User: The target is an ACT domain-containing protein from a Micrarchaeota archaeon, possibly just one domain of it: MDKVRKEKELVVVSENKVGVLHEISYRLSKAGINIDSIFAYVSDWEAVFRLVTTDHDTARRELIKIPYIKSIDSKEIVVIRMEDKPGSLANLMERLRRLNVDIETTYIIYRDGKYTDVALQPSEISADALLNLLKNNLK
The starting binder is an antibody Fv: VH: EVKLLESGGGLVQPGGSLKLSCAASGFAISKSNMNWVRQAPGKGLEWIGEILANSNYTNYTPSLKDKFIISRDNAKNTLYLQMIKVRSEDTALYYCVRLEVKDRSLDSWGQGTLVTVSA VL: QAVVTQESALTTSPGETVTLTCRSSTGAITEYSYLNWVQEKPDHLFTGLIGGDFKRIPGVPARFSGSLIGDKAALTITGAQTEDEAIYFCALEVDMQDVFGGGTKLTVL

Predicted starting complex, target first:
């Protein structure tokens, strides 16, 4: 059970219209795919969905078929499992600061009262580089 | 062997109600996308709606949404279609159909049950 | 509502190759579409032939194949047999609904 791992995230950009999330959810459900985490927002004329699913490649193939999807990108992210208690995130962020690592996106994927899994997308280094930094500097 | 057997059809008066059953064998109905399709006399096929695998999520042809209720009983491995306030245009053979998750195939069809709506 | 259009009838002979087509009013049918081909034989016996991935459903004879021709879906029967005389429906998923074509009556003489 690795404390730090890579995962894949789908970044889906669509027309900003009613029902996009419903169609995404429908297509993935009909293909037997669960959404582990979703982050969604609207920016100007576009809706953006960031998805971590149980089957990244199949999810990508399903969603690319939706006609009002403008783009789908696969991004590698780093997921770190830490204790689910006050201060755990602050400690992680201080370690990243000391390593001079800039994080573009972060969110919680999973939480069960014992552990919290946090997704990290670095702004300037690769996911592999961040993974190695975190493995070498975990305390 | 996968089998689907519809039942519960018959003669019903306009405005009446009827509940159709589809007994499944050879697979778990809870893990399949299930569909109802009908064929009126001398007409083609019309998709009525679906209930998705591992859920109670249902979806219908919009014009039929308030006329039908799809449900299933996983313990009895049986799919249901509740028909509400039937009209003469609801006279048809009603089919239970499985949509396979992996390849999206309509791979298993029952033989149908006839519903006749007459005054 | 989307309209799915098929030839109403086609005639072929044993051993011939015949192609049935399926067209959507909402736009081209593409490799991203989910489209099924289904055969109806007498006494309302329905059998799935081609799944949503455009491949034969297990157990379907090899003479049946699904493809795309231009903006249409096609069912090709290579070396038609007398038992292939049937009605063939396509079913296209549009806007979370399955829409059936009107069916093609294939006669094999």
């Amino acid at each position: 059970m690795d404390k730090v791992r890579k995962e894949k995230e789908l970044v889906v950009v669509s027309e900003n219209k009613v029902g996009v999330l419903h169609e995404i959810s429908y297509r993935l459900s009909k293909a037997g795919i669960n959404i582990d985490s979703i982050f969604a927002y609207v920016s100007d004329w576009e809706a953006v969905f960031r998805l971590v699913t149980t089957d990244h490649d199949t999810a990508r193939r399903e969603l690319i078929k939706i006609p009002y999807i403008k783009s789908i990108d696969s991004k590698e992210i780093v997921v770190i499992r830490m204790e689910d208690k006050p201060g755990s995130l602050a400690n992680l962020m201080e370690r990243l600061r000391r390593l001079n690592v800039d994080i573009e996106t972060t969110y919680i994927i999973y939480r069960d009262g014992k552990y919290t899994d946090v997704a990290l997308q670095p702004s300037e280094i690769s996911a592999d580089a961040l993974l190695n930094l975190l493995k070498n500097n975990l305390k | 062997e996968v089998k689907l057997l519809e039942s519960g059809g018959g003669l019903v008066q306009p405005g009446g109600s009827l509940k159709l059953s589809c007994a499944a064998s050879g697979f778990a109905i809870s893990k399949s996308n299930m569909n109802w399709v009908r064929q009126a006399p001398g007409k083609g096929l019309e998709w009525i709606g679906e209930i998705l695998a591992n859920s109670n999520y249902t979806n219908y042809t919009p014009s039929l949404k308030d006329k039908f209720i799809i449900s299933r009983d996983n313990a009895k491995n049986t799919l249901y279609l509740q028909m509400i306030k039937v009209r003469s245009e609801d006279t048809a053979l009603y089919y239970c159909v499985r949509l396979e998750v992996k390849d999206r195939s309509l791979d298993s069809w029952g033989q149908g049950t006839l519903v006749t709506v007459s005054a | 509502q989307a309209v799915v259009t098929q030839e109403s009838a086609l005639t072929t002979s044993p051993g011939e190759t015949v192609t049935l087509t399926c067209r959507s009013s909402t736009g081209a049918i593409t490799e991203y579409s989910y489209l099924n081909w289904v055969q109806e034989k007498p006494d309302h016996l329905f059998t799935g032939l081609i799944g949503g991935d455009f491949k034969r459903i297990p157990g379907v004879p090899a003479r049946f194949s699904g493809s795309l021709i231009g903006d249409k879906a096609a069912l090709t029967i290579t070396g038609a047999q007398t038992e292939d005389e049937a009605i063939y429906f396509c079913a296209l998923e549009v806007d979370m609904q399955d829409v059936f074509g009107g069916g093609t009556k294939l006669t094999v003489l």
Where do they meet?

Expert: Every structure and outcome here is computed, with binding judged from predicted interfaces rather than measured. Numbering is sequential along each chain. The site is mostly helical, spanning target H22 to A31 and E62 to K65.

Target K30 forms salt bridges with heavy-chain E50 and light-chain E93, and its backbone hydrogen-bonds to heavy-chain N33. Target Y26 lies against heavy-chain E50, L52 and Y57 and light-chain M96. Light-chain Y32 and Y34 meet target K65. Each variant is compared with the parent sequence, meaning the best design so far.

User: What happens with heavy-chain Y57R and light-chain Y34N?

Expert: This variant scores far below the parent sequence. Heavy-chain Y57 hydrogen-bonds to target H22 and rests on Y26, while light-chain Y34 hydrogen-bonds to target E62 and K65. Losing both rings may loosen both ends of the site, but no reliable pose emerges to show it.

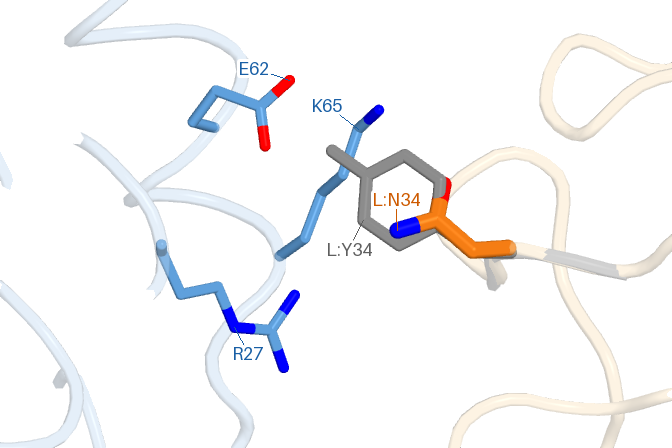
Light-chain Y34N is laid onto the earlier design's pose near target R27, E62 and K65, with the old side chain gray, the new one orange and target residues blue. These views use one predicted model apiece and draw its polar contacts as dashes; a bond that most other predictions lack is treated as absent in the text.

User: And heavy-chain E50P with light-chain Y34V?

Expert: The pair also scores far below, with no dependable pose. Proline cannot supply heavy-chain E50's salt bridge to target K30 or its hydrogen bond to Y26, and valine lacks the light-chain tyrosine's hydroxyl. Either loss could matter.

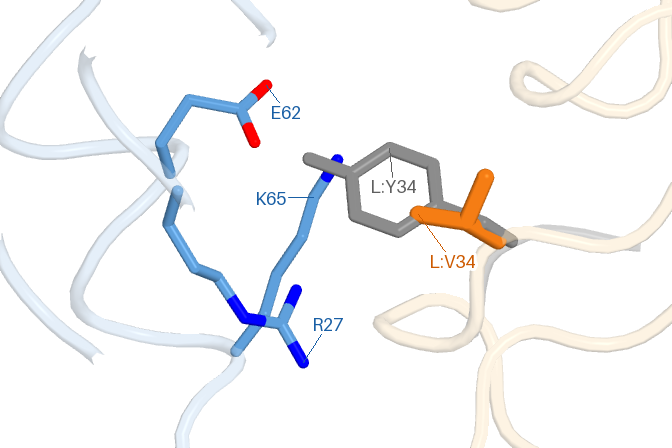
Light-chain Y34V is shown with target R27, E62 and K65.

User: How about heavy-chain V101D with light-chain Y34R?

Expert: It scores below the parent sequence. Aspartate puts a charge where valine touches the nonpolar target A31, and arginine brings positive charge toward target K65. Both seem awkward, though the pose is too uncertain to tell.

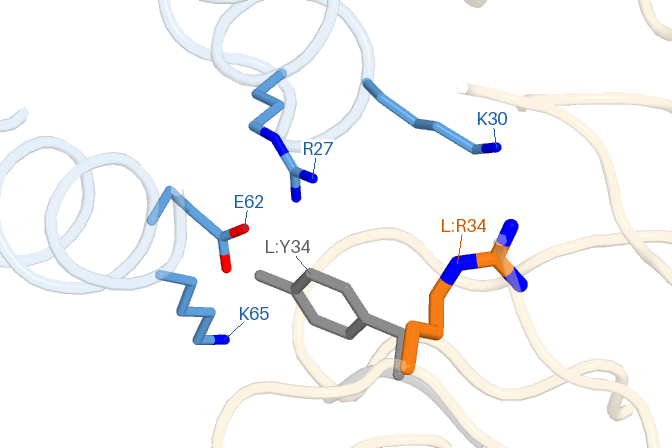
Light-chain Y34R appears beside target R27, K30, E62 and K65.

User: What does light-chain Y32R/Y34L do?

Expert: That scores below the parent sequence. Both new side chains still lie against target K65, R32 adds hydrogen bonds to the backbone of target I64, I66 and I69, and light-chain E93 gains a salt bridge to target R27. Leucine, however, loses Y34's hydrogen bonds to target E62 and K65, which may outweigh those gains.

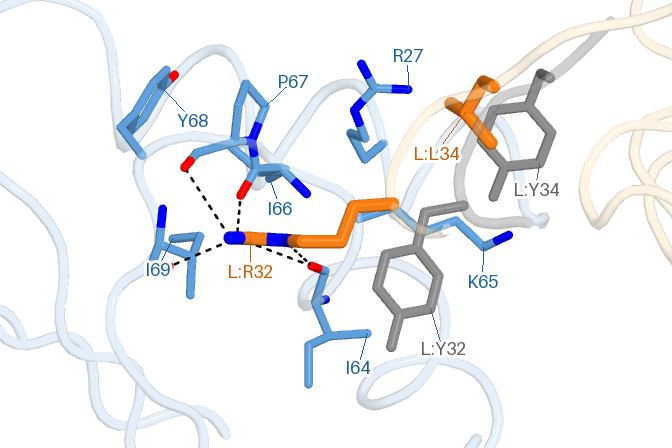
Light-chain Y32R/Y34L is shown with target R27 and I64 through I69.

User: What about heavy-chain R104D with light-chain Y32I?

Expert: This one scores about level, so the parent sequence stays. Heavy-chain R104 forms a salt bridge with target E62 but sits close to the like-charged K30. Aspartate removes both features and only grazes K30, while isoleucine keeps the light-chain contact with target K65. Light-chain Y34 trades its hydrogen bond to K65 for packing against target R27 and E62, and light-chain E93 pairs with R27. Gains and losses may cancel.

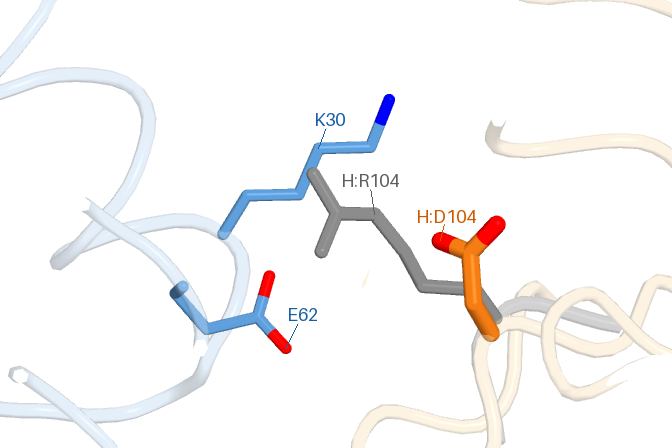
Heavy-chain R104D is drawn with target K30 and E62.

User: And heavy-chain N33W/R104E?

Expert: It scores far below the parent sequence and has no trustworthy pose. Tryptophan may be too bulky where asparagine meets the backbone of target K30, and glutamate could repel target E62, the arginine's former partner.

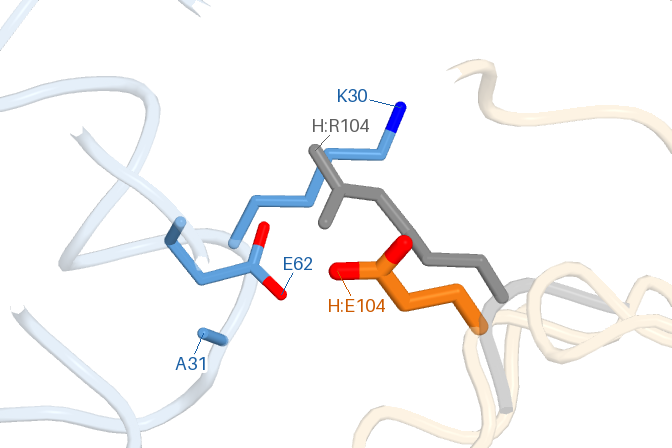
Heavy-chain R104E is shown near target K30, A31 and E62.

User: How does heavy-chain N33H with light-chain Q97H fare?

Expert: The variant scores above the parent sequence and takes its place. Like asparagine, heavy-chain H33 lies against target K30 and hydrogen-bonds to its backbone. Light-chain position 97 has no consistent target contact before or after, and light-chain Y34 stops packing against target K65. These contacts do not explain the gain.

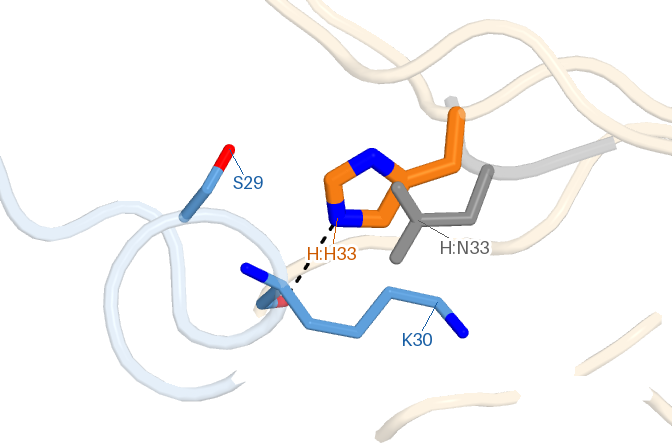
Heavy-chain N33H appears with target S29 and K30.

User: What about heavy-chain Y57W with light-chain Y34A?

Expert: Together they score below the new parent sequence. Tryptophan spreads over target H22, S25 and Y26 but loses the hydrogen bond to H22, and alanine gives up those to target E62 and K65. Light-chain E93 also loses its salt bridge to target K30, and light-chain M96 its backbone hydrogen bond to target Y26. Extra packing apparently cannot make up for these polar contacts.

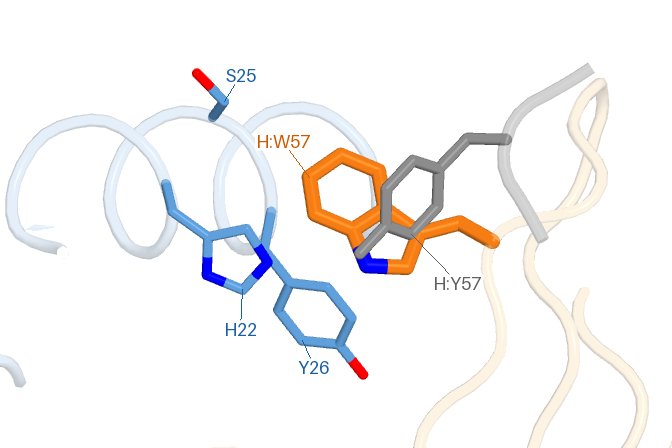
Heavy-chain Y57W is shown against target H22, S25 and Y26.

User: And heavy-chain H33S/Y57R/L99P?

Expert: This scores far below, with no credible pose. Serine may be too short to reach the backbone of target K30, and arginine removes the ring lying on target Y26. L99 only brushes K30 by now, but proline could reshape its loop.

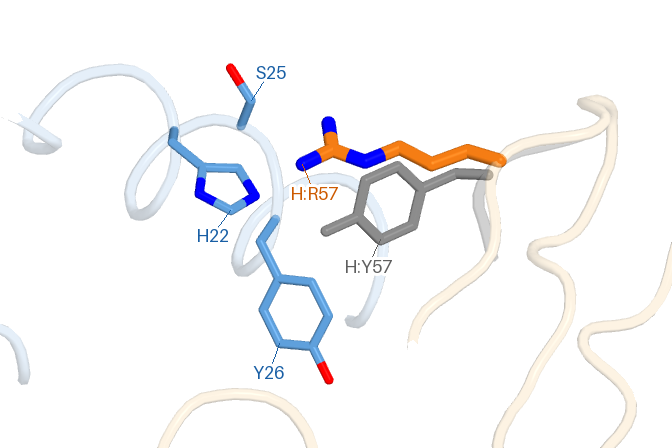
Heavy-chain Y57R is laid onto the earlier design's pose beside target H22, S25 and Y26.

User: What comes of heavy-chain L99M with light-chain Y32K?

Expert: It scores above the parent sequence, and both replacements carry forward. Methionine grazes target K30 as leucine does, and lysine lies against target K65 as tyrosine does. Light-chain position 32 evidently needs no ring, but the similar contacts leave the improvement unexplained.

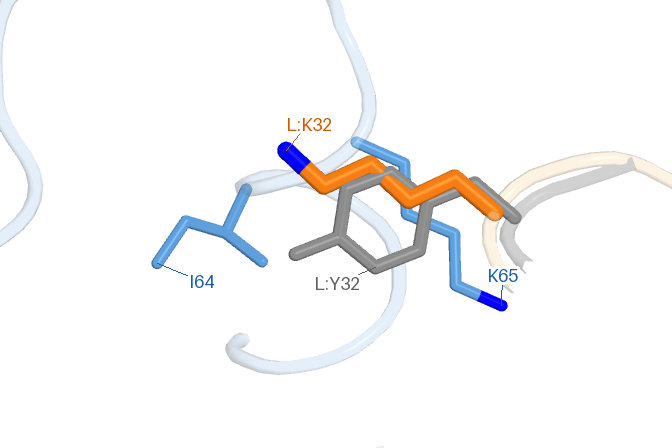
Light-chain Y32K is drawn with target I64 and K65.

User: How about heavy-chain H33M/L52N with light-chain E93W?

Expert: That combination scores far below the parent sequence, and its pose is unresolved. All three positions touch target K30. The replacements remove the histidine that bonds to its backbone, the leucine covering it and target Y26, and a glutamate balancing its charge.

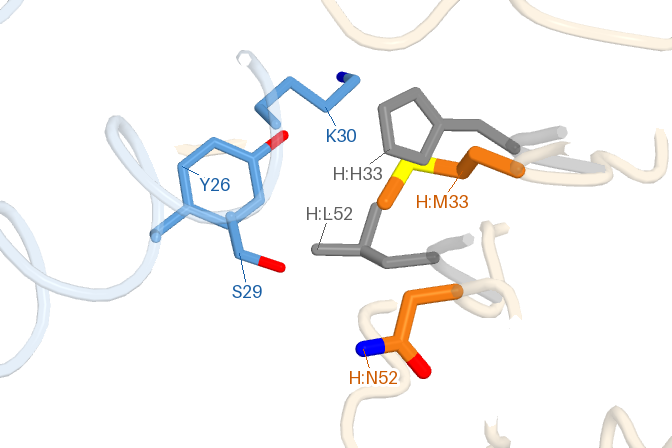
Heavy-chain H33M/L52N is laid onto the earlier design's pose near target Y26, S29 and K30.

User: And heavy-chain H33D with light-chain E93Y?

Expert: Again the variant scores far below, without a reliable pose. Tyrosine cannot form the salt bridge to target K30, and aspartate normally cannot donate a hydrogen bond to a backbone carbonyl. A new acid nearby does not seem to substitute for the original arrangement.

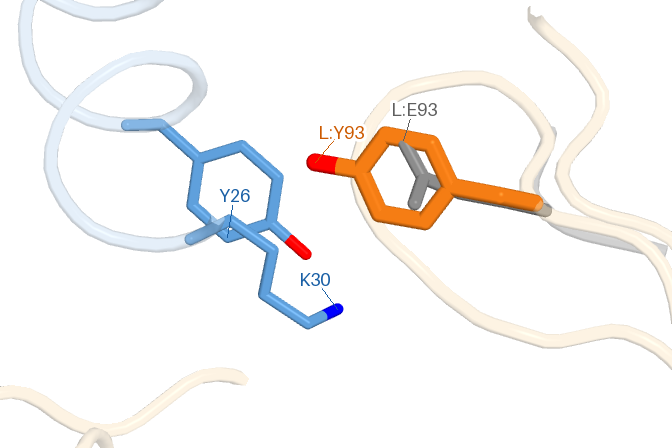
Light-chain E93Y is laid onto the earlier design's pose beside target Y26 and K30.

User: What about heavy-chain A28P/R104Q with light-chain I57V?

Expert: This variant scores above the parent sequence and succeeds it. Glutamine stays against target K30 without arginine's like charge, though the salt bridge to target E62 goes. Light-chain Y34 gains packing against target R27 and loses its hydrogen bond to K65, while light-chain E93 adds a salt bridge to R27. Heavy-chain position 28 and light-chain position 57 make no steady contact either way.

Easing repulsion while keeping the packing could help, and would fit the level result with R104D, which loses most of that packing. No variant isolates the glutamine, however.

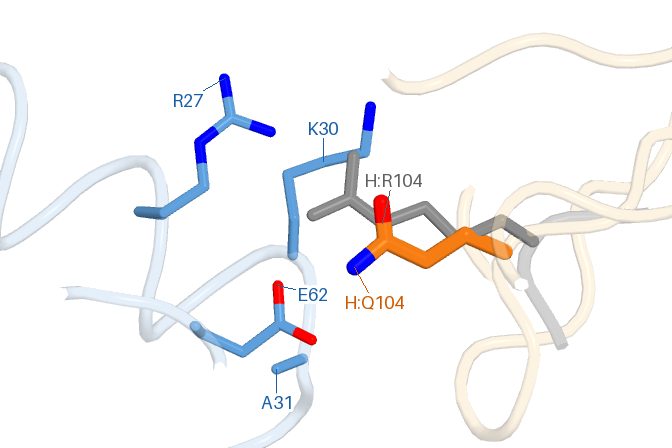
Heavy-chain R104Q is shown with target R27, K30, A31 and E62.

User: How does heavy-chain L52W with light-chain Y34R do?

Expert: It scores far below the current parent sequence. Tryptophan adds target S29 to leucine's contacts, but heavy-chain E50 loses hold of target Y26 and heavy-chain Y57 loses its hydrogen bond to target H22, suggesting crowding. Arginine gives up the tyrosine's contacts with target R27, E62 and K65 and puts positive charge near K30.

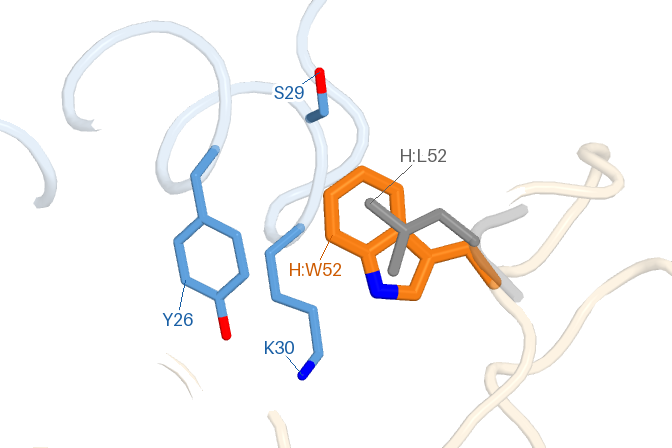
Heavy-chain L52W appears with target Y26, S29 and K30.

User: And heavy-chain H33L with light-chain Y34L?

Expert: The pair scores far below the parent sequence. Heavy-chain L33 still touches target K30 but cannot hydrogen-bond through its side chain, and light-chain L34 merely skims K30. Heavy-chain M99, V101 and Q104 gain contacts around target K30 and G32, while heavy-chain Y57 comes off target Y26. The binder seems to settle into a less favorable position.

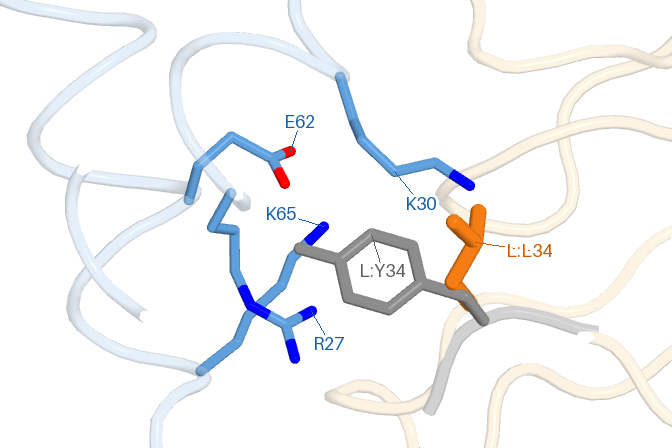
Light-chain Y34L is drawn with target R27, K30, E62 and K65.

User: What happens with heavy-chain E50G and light-chain Y34F?

Expert: They score below the parent sequence. Glycine loses the glutamate's contacts with target Y26 and K30. Phenylalanine stays against target R27 and K65 but, lacking a hydroxyl, loses the hydrogen bond to E62. Either missing polar group could account for the drop.

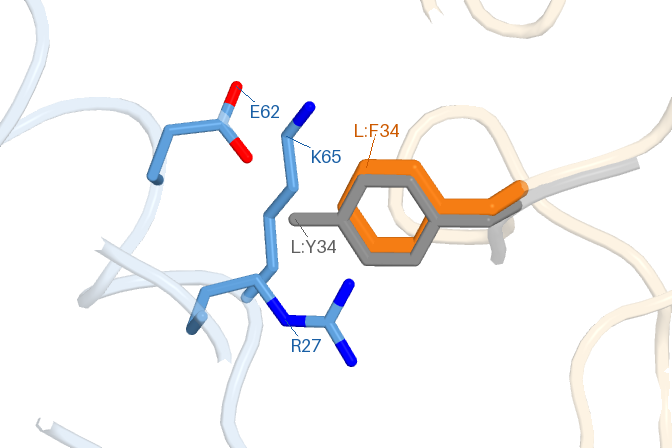
Light-chain Y34F is shown beside target R27, E62 and K65.

User: How about heavy-chain H33Y/E50K?

Expert: This scores far below, and no pose is convincing. Lysine replaces the attraction to target K30 with likely repulsion, and tyrosine may be too long for histidine's place by the backbone.

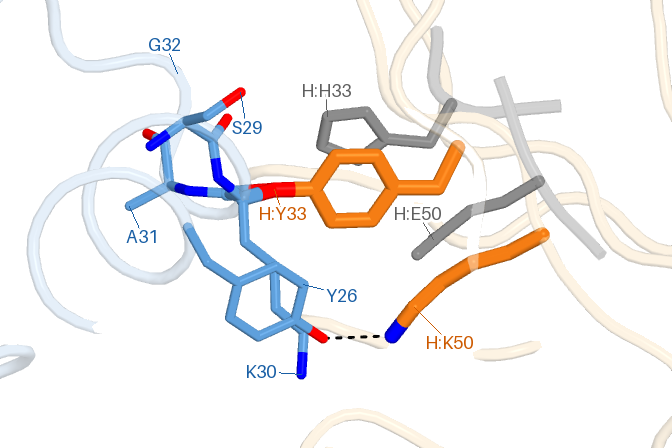
Heavy-chain H33Y/E50K appears with target Y26, S29, K30, A31 and G32.

User: Which design comes out best overall?

Expert: The one carrying heavy-chain A28P/N33H/L99M/R104Q and light-chain Y32K/I57V/Q97H. It scores far above the starting design, with moderate confidence in its predicted interface.
Its sequence is: VH: EVKLLESGGGLVQPGGSLKLSCAASGFPISKSHMNWVRQAPGKGLEWIGEILANSNYTNYTPSLKDKFIISRDNAKNTLYLQMIKVRSEDTALYYCVRMEVKDQSLDSWGQGTLVTVSA VL: QAVVTQESALTTSPGETVTLTCRSSTGAITEKSYLNWVQEKPDHLFTGLIGGDFKRVPGVPARFSGSLIGDKAALTITGAQTEDEAIYFCALEVDMHDVFGGGTKLTVL

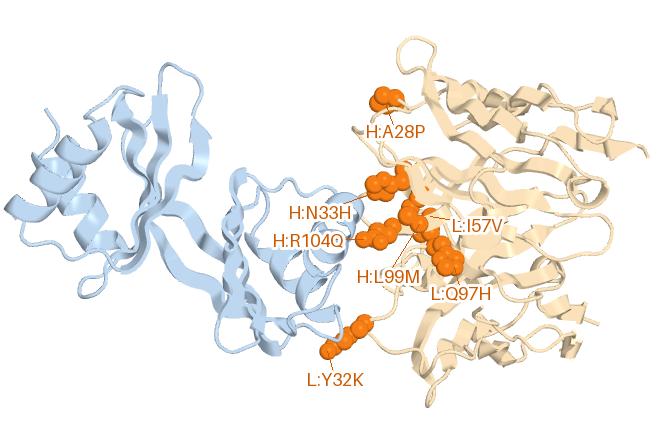
The whole final complex shows the target in pale blue, the binder in pale orange and side chains that differ from the start as orange spheres.

User: What does this target want from a binder?

Expert: The predictions favor an interface centered on target K30 and Y26, though every variant combines replacements, so individual preferences are inferences. For K30, they favor glutamates at heavy-chain 50 and light-chain 93, a compact hydrogen-bond donor such as histidine at heavy-chain 33, and neutral glutamine at heavy-chain 104. For Y26, they favor heavy-chain L52 and Y57 and light-chain M96 as packing partners, with Y57 also bonding to target H22.

At the other end, they favor tyrosine at light-chain 34, its ring against target R27 and K65 and its hydroxyl reaching E62. Every variant that replaces it scores below its parent sequence. Light-chain 32 is more tolerant, accepting lysine or isoleucine.

The changes to avoid, by these predictions, are removing either glutamate, adding positive charge near target K30, putting large rings at heavy-chain 33 or 52, and trading the hydrogen bonds of heavy-chain Y57 or light-chain Y34 for packing alone.